# Side-chain replacements in a minibinder against a bacterial UPF0173 hydrolase

The target was the UPF0173 metal-dependent hydrolase B1H11_02500: MKITFLGHAGFMVHSEVVTIVDPFLTGNPKAGFSPEEISEADIVLVTHSHPDHLGDSVSIAKRTGAVLVGVHEIVVSDELAGEGMNIGGTIKIKGVPITMVKAEHSTGIGDSAGFIWKQDGRVLYHMGDTGLFSDMKLISELYKPDIIFIPIGDRYTMDPMQATMASEWINPKWVFPAHYGTFPFLVQNAEDFAEKVKKVSDAEVVILPPGGSIEI

The starting design was a 93-residue helical minibinder: MSSSSSGSNLSAFLKANGESNDPMLRFHLLMQYLRSLIRQAGNPDVSEEEFEELIREMIEVIKAIAEIMGMDEEEAKKYKEDLVKKLEEARNQ

Predicted complex (target, then binder):
Amino acid sequence: MKITFLGHAGFMVHSEVVTIVDPFLTGNPKAGFSPEEISEADIVLVTHSHPDHLGDSVSIAKRTGAVLVGVHEIVVSDELAGEGMNIGGTIKIKGVPITMVKAEHSTGIGDSAGFIWKQDGRVLYHMGDTGLFSDMKLISELYKPDIIFIPIGDRYTMDPMQATMASEWINPKWVFPAHYGTFPFLVQNAEDFAEKVKKVSDAEVVILPPGGSIEI
Amino acid sequence: MSSSSSGSNLSAFLKANGESNDPMLRFHLLMQYLRSLIRQAGNPDVSEEEFEELIREMIEVIKAIAEIMGMDEEEAKKYKEDLVKKLEEARNQ
């Protein structure tokens, strides 16, 4: 599978399907792409209603024909009939099982969430925006994520120390830091986080520049 | 487009929606307002005068967003130009 960092908290996962999570491209000088450069998608996941996550989700879904997935209040609108779900539930879209899990973060409309989905024989966990919470241990036990996308930016989400603790609890094979560097008041780089994770886990911390990719 | 008083429509929106010194809350409010302006500009019933006023309001909002995100002058200019160009192209087609 190929994992591409779109910028901020946005990721694209290419394999038997193309899954996009939280594409914030328009108005993001730290974006890896313009929205129009996203030419294919099968699934768009939206973790919560904040503009730096909802972003270009609706326009991408409309242009590509992707199924937009999130809490009902966010993804069902006059512009697009998305697939609504809620925390704890699982739906199957284009052969992909998608579970919505808890996130500890305030939002404007609907609840904040994370997503777990299975693609290319691997379990992926995008945490959205969240503080640290002990039920991440339960999520780890139930789903055993191979790949996590984890916020490290501090102030509105976990800081690098808290994110290191979450990474240790889950003990995935790959860790992708997110929600850093985009705004001057966040943590600006991920190298200190990567060094901390190395001390407590065998996970590989993958730091991608916006628009950068890795094949795994 | 709403008639403006001595204050701007942006200023009125921020006051009505719980304006804060918190930069992320302010960014979220500005993005909400920008998205609303884009939606209004996409309405085919909008007059040319209304469309031009919507563009002026968007430019004001974009400057505020650019400040919060720490954009330099070239980044902010590009952001403004890309958005305005896209909206003008959509209207002329």

The site on the target was mostly loops: Phe24 through Lys30, His50 through Asp52, Arg155 and Tyr156, and Thr182 through Phe185, with Glu36 on a helix. All structures and binding changes here were computed, not measured in the lab. Each round was built on and compared with the best design so far, which I call the template.

## Round 1: R35M

R35M gave predicted affinity on a par with the template. In binder helix 2, Arg35 had only grazed target Leu54, while methionine settled against target Thr26. Swapping a charged side chain for a greasy one brought no evident benefit, so the template stayed.

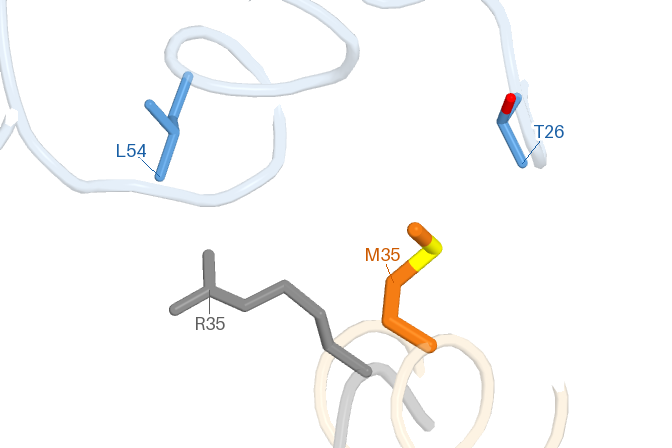
R35M near target Thr26 and Leu54, with the old side chain in gray, the new one in orange and target residues in blue. In every panel, a dashed line is a polar contact in that particular model; some don't hold up in repeat predictions, and the text doesn't count them.

## Round 2: R39E/I68Y

The modelled R39E/I68Y variant was seemingly a far weaker binder. Arg39 in helix 2 had formed a salt bridge with target Glu79, and Ile68 in helix 3 had rested on target Phe183 and Phe185. Charge repulsion or tyrosine's bulk could have been responsible, but the variant had no reliable pose to inspect.

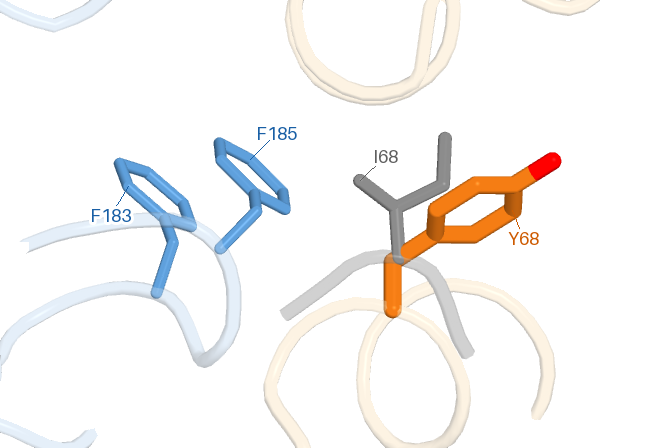
I68Y with target Phe183 and Phe185.

## Round 3: F27T/R39M

With the template as the baseline, F27T/R39M lowered predicted affinity. Phe27 in helix 2 had touched target Phe24, Asp52 and Phe183, whereas the smaller threonine reached only Phe183. Met39 also gave up the salt bridge to target Glu79. Either loss could explain the drop.

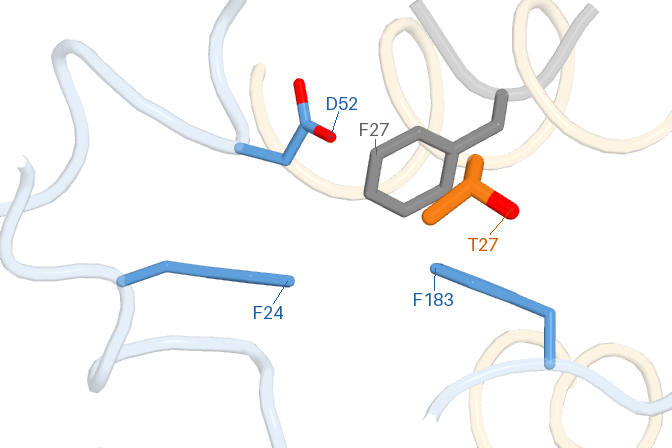
F27T with target Phe24, Asp52 and Phe183.

## Round 4: D22E/M24F

With D22E/M24F in place, the binder was predicted to bind worse. Glu22, in the loop before helix 2, kept aspartate's salt bridge to target Arg155 and hydrogen bond to target Tyr156. The phenylalanine at binder position 24 kept methionine's packing partners but lost its backbone hydrogen bond to Tyr156. A rigid ring may have fitted less comfortably, though the two replacements were not separated.

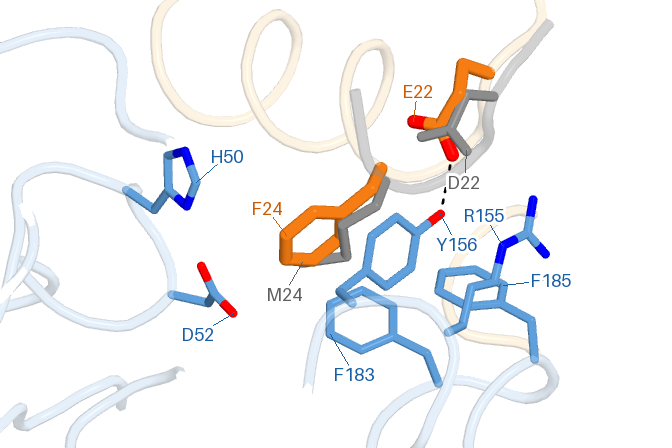
D22E/M24F with target Asp52, Arg155, Tyr156, Phe183 and Phe185.

## Round 5: M69W

The M69W variant showed essentially unchanged binding in the prediction. Met69 in helix 3 had lain against target Phe24, Pro29 and Phe183, and tryptophan added target Asn28 and Thr182. Meanwhile, binder Lys86 lost its salt bridge to target Glu36. There was apparently room for a large ring, but no net reward, and it was not kept.

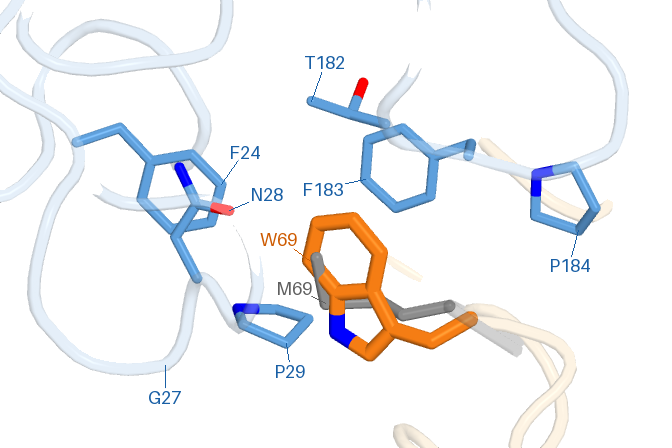
M69W with target Phe24, Asn28, Pro29, Thr182 and Phe183.

## Round 6: M24Y/M69T

Relative to the template, M24Y/M69T made a far poorer predicted binder. Tyr24 gained hydrogen bonds to target Asp52 and His179 but, like phenylalanine before it, lost the backbone bond to target Tyr156. The shorter Thr69 no longer reached target Phe24, and binder Ile68 came off target Phe185. The new bonds probably could not offset the disturbed packing.

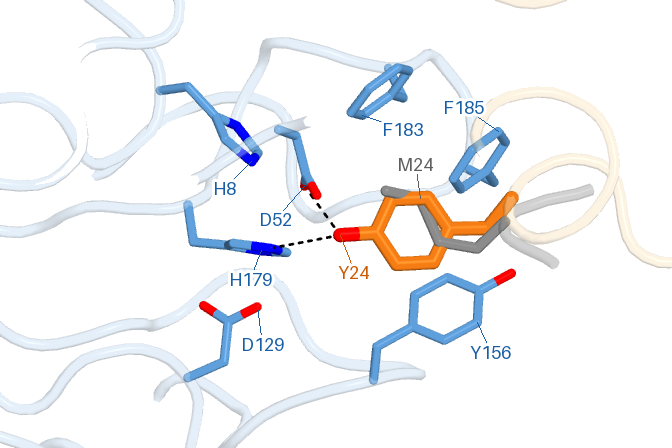
M24Y with target Asp52, Tyr156, His179, Phe183 and Phe185.

## Round 7: M31Q

M31Q gave a gain in predicted affinity and became the template. At this helix 2 position, glutamine lay against target Pro51 just as methionine had, and binder Glu75 picked up a contact with target Pro29. Those contacts hardly explained the gain, although an amide may suit a spot near exposed loop backbone better than a thioether.

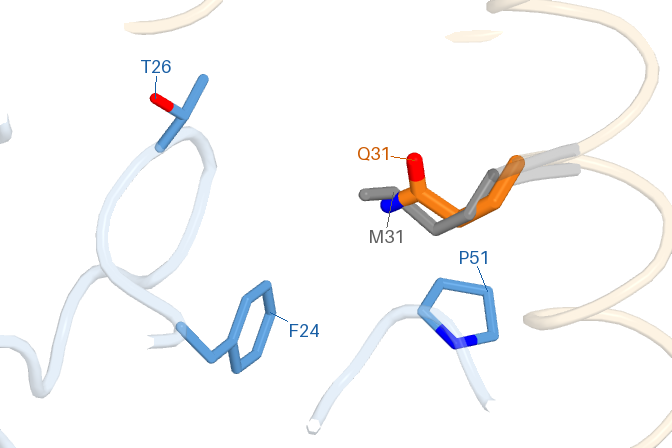
M31Q with target Phe24, Thr26 and Pro51.

## Round 8: R35M

Modelled on the new template, R35M was seemingly a weaker binder. Arg35 had no consistent target contact, and methionine again found target Thr26. However, binder Met69 lost target Phe24, and binder Glu75 lost target Pro29. The same replacement had been neutral in round 1, so its effect may have depended on Gln31, one helical turn away.

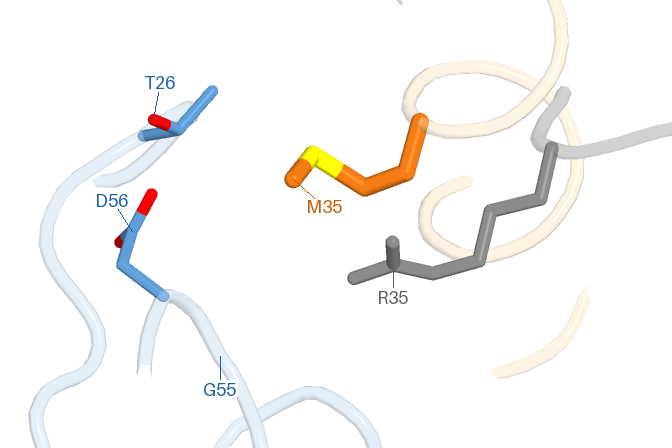
R35M with target Thr26, Gly55 and Asp56.

## Round 9: E52D/R91H

Against the template baseline, E52D/R91H left predicted affinity about level. Neither binder position, in helices 3 and 4 respectively, held a contact with the target before or after, which fitted the lack of effect. The template stayed.

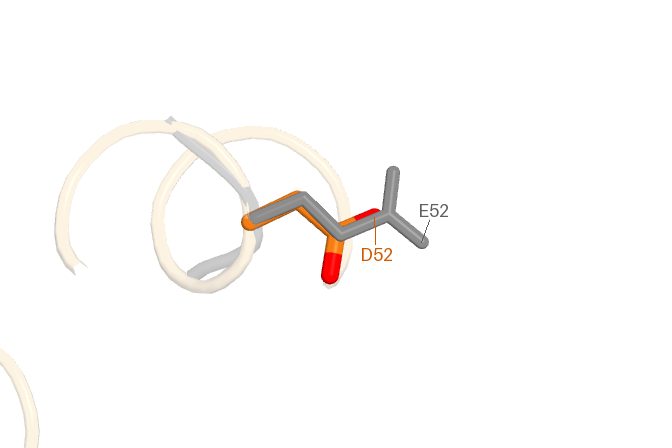
E52D, with the old binder laid onto the new pose and no target residue close enough to draw.

## Round 10: I65K

With I65K in place, the binder was expected to bind worse. Ile65 in helix 3 had no steady contact with the target, and lysine merely brushed target Gly27. The contacts said little here, but a charge replacing a hydrophobic side chain may have unsettled the binder's own packing.

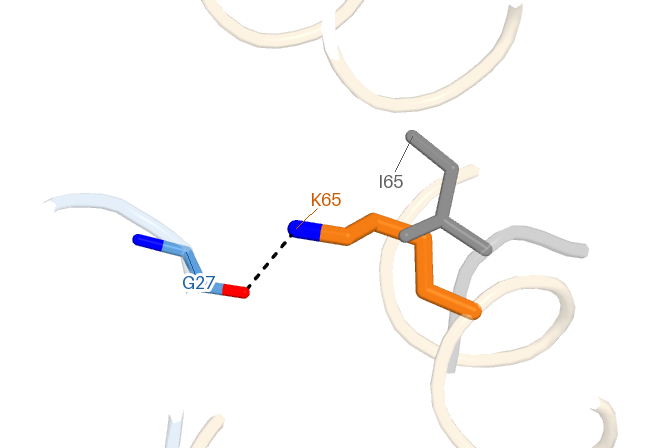
I65K near target Gly27.

## Round 11: M71L/Y79H

The M71L/Y79H variant showed poorer predicted binding. Leu71, in the loop after helix 3, added target Lys30 to methionine's contact with target Pro29. His79 in helix 4 kept tyrosine's contact with target Gly27 and added Pro29. Binder Met69 and Glu75 lost their contacts with target Phe24 and Pro29, respectively, so the fit along this loop had perhaps shifted unfavorably.

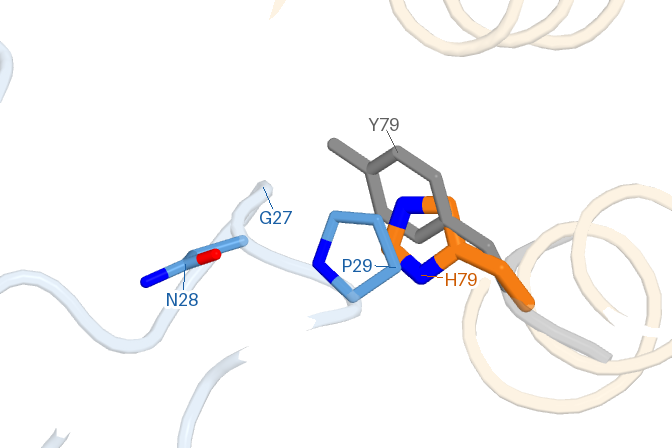
Y79H with target Gly27, Asn28 and Pro29, the old binder laid onto the new pose.

## Round 12: Y79S

Relative to the template, Y79S made a poorer predicted binder. Serine touched target Pro29 but gave up tyrosine's contact with target Gly27. Glycine leaves the backbone open for a flat ring to lie against, and serine was probably too small to cover it.

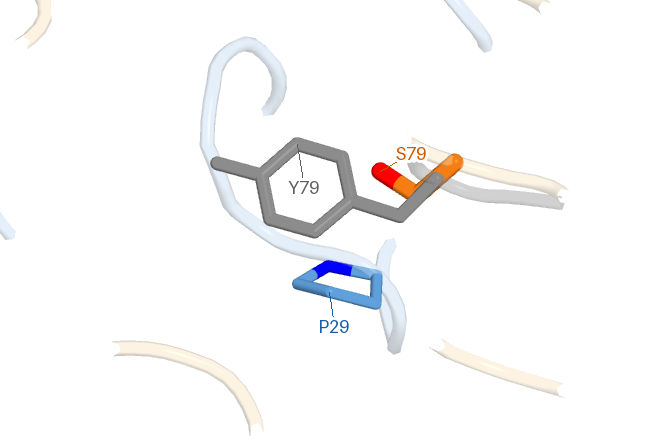
Y79S with target Pro29, the old binder laid onto the new pose.

## Round 13: D22K

D22K gave a loss in predicted affinity. Asp22 had paired with target Arg155 and hydrogen-bonded to target Tyr156, and lysine did neither. Next door, binder Pro23 came off Arg155, and binder Met24 lost its backbone bond to Tyr156. A positive charge facing arginine likely loosened this whole corner.

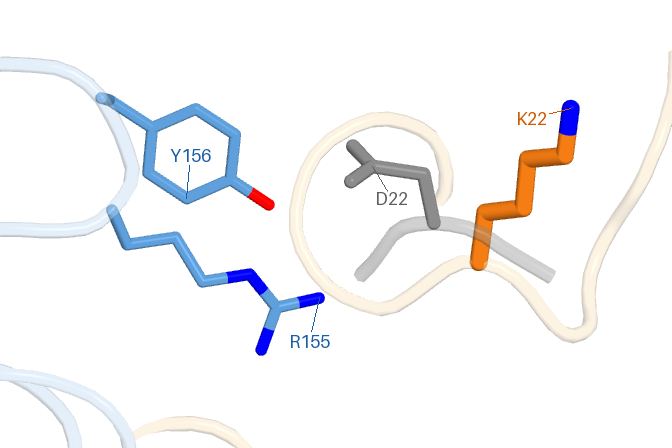
D22K with target Arg155 and Tyr156.

## Round 14: E75R

The modelled E75R variant was seemingly no different as a binder. Glu75 in helix 4 had touched target Pro29, while arginine made no lasting contact. Since even reversing the charge was tolerated, this position probably contributed little. The template stayed.

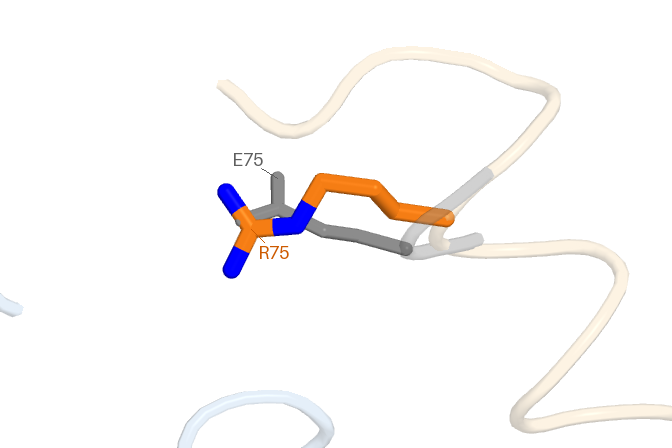
E75R, with the old binder laid onto the new pose and no target residue close enough to draw.

## Round 15: H28Y/M71V

With the template as the baseline, H28Y/M71V raised predicted affinity, and both replacements were carried forward. Tyr28 in helix 2 kept histidine's packing against target His50 and Pro51 and added a hydrogen bond to His50. Val71 touched target Lys30 as well as Pro29. Binder Gln31 also bonded to the backbone of target Gly27, as it had in several unsuccessful variants, while binder Asp22 lost its salt bridge. Better coverage of the two loops could explain the gain, but neither replacement was tested alone.

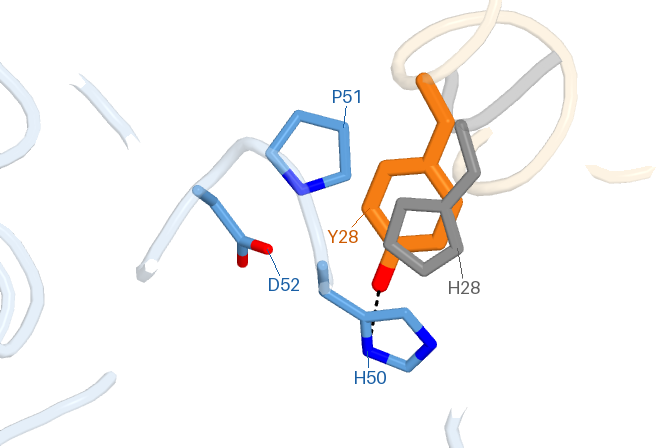
H28Y with target His50, Pro51 and Asp52.

## Round 16: S3A

With S3A in place, the binder was predicted to bind about the same. Neither serine nor alanine in the binder's N-terminal tail engaged the target. The salt bridge from binder Asp22 to target Arg155 reappeared without evident benefit, and the template stayed.

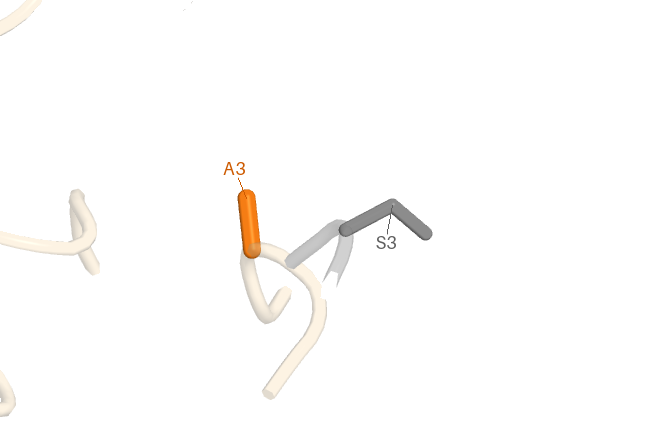
S3A, with the old binder laid onto the new pose and no target residue close enough to draw.

## Round 17: K15A/Y28F

The K15A/Y28F variant showed roughly unchanged predicted binding and was not kept. Position 15 in helix 1 made no steady target contact either way. Phe28 lost the hydrogen bond to target His50 but still packed against His50 and Pro51, suggesting that the ring mattered more than the hydroxyl.

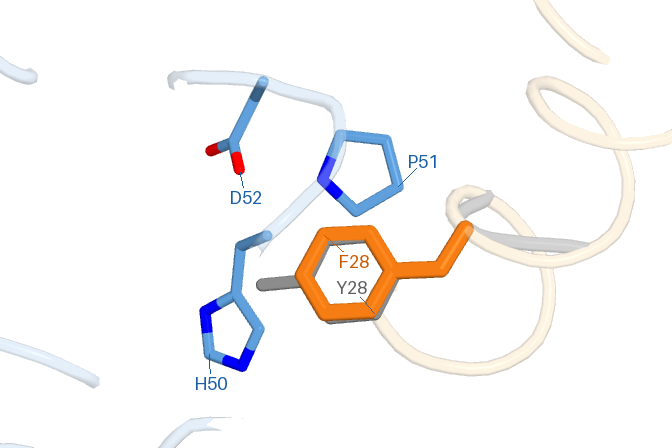
Y28F with target His50, Pro51 and Asp52.

## Round 18: Y79F

Relative to the template, Y79F made a poorer predicted binder. In this template, Tyr79 lay across target Gly27, Asn28 and Pro29 and hydrogen-bonded to the Gly27 backbone. Phenylalanine kept the packing and lost only the bond, so here the hydroxyl did appear to matter.

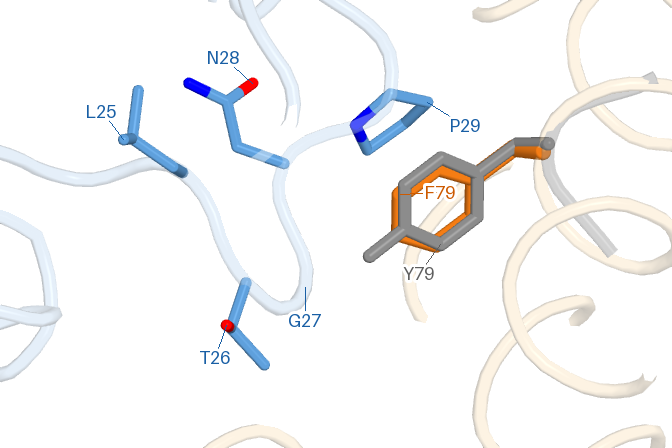
Y79F with target Thr26, Gly27, Asn28 and Pro29.

## The best design and what the target wants

The best design was H28Y/M31Q/M71V, from round 15, with a confidently modelled interface and far better predicted binding than the start: MSSSSSGSNLSAFLKANGESNDPMLRFYLLQQYLRSLIRQAGNPDVSEEEFEELIREMIEVIKAIAEIMGVDEEEAKKYKEDLVKKLEEARNQ

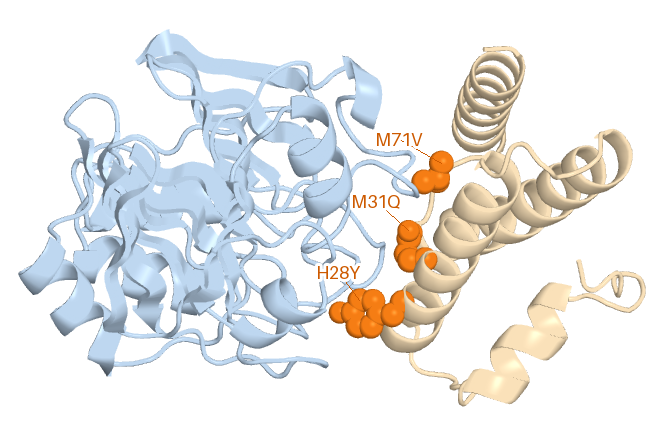
The final complex, with the target in pale blue, the binder in pale orange and the changed side chains as orange spheres.

The predictions favored hydrophobic cover for target Phe24, Tyr156, Phe183 and Phe185, supplied by binder Pro23, Met24, Phe27, Ile68 and Met69. Variants with a ring at 24 or 68, or threonine at 27 or 69, fared worse, though each carried a second replacement. Target His50 and Pro51 seemed to suit a six-membered aromatic ring at binder position 28, with the hydroxyl optional.

Along the target loop from Thr26 to Lys30, the models favored side chains that could both pack and bond to backbone: binder Gln31, Arg35 and Tyr79, with Val71 alongside. At the edges, they retained binder Asp22 by target Tyr156 and Arg155, and binder Lys86 by target Glu36. They argued against lysine at binder positions 22 or 65, methionine at 35 alongside Gln31, and giving up either the ring or the hydroxyl of Tyr79.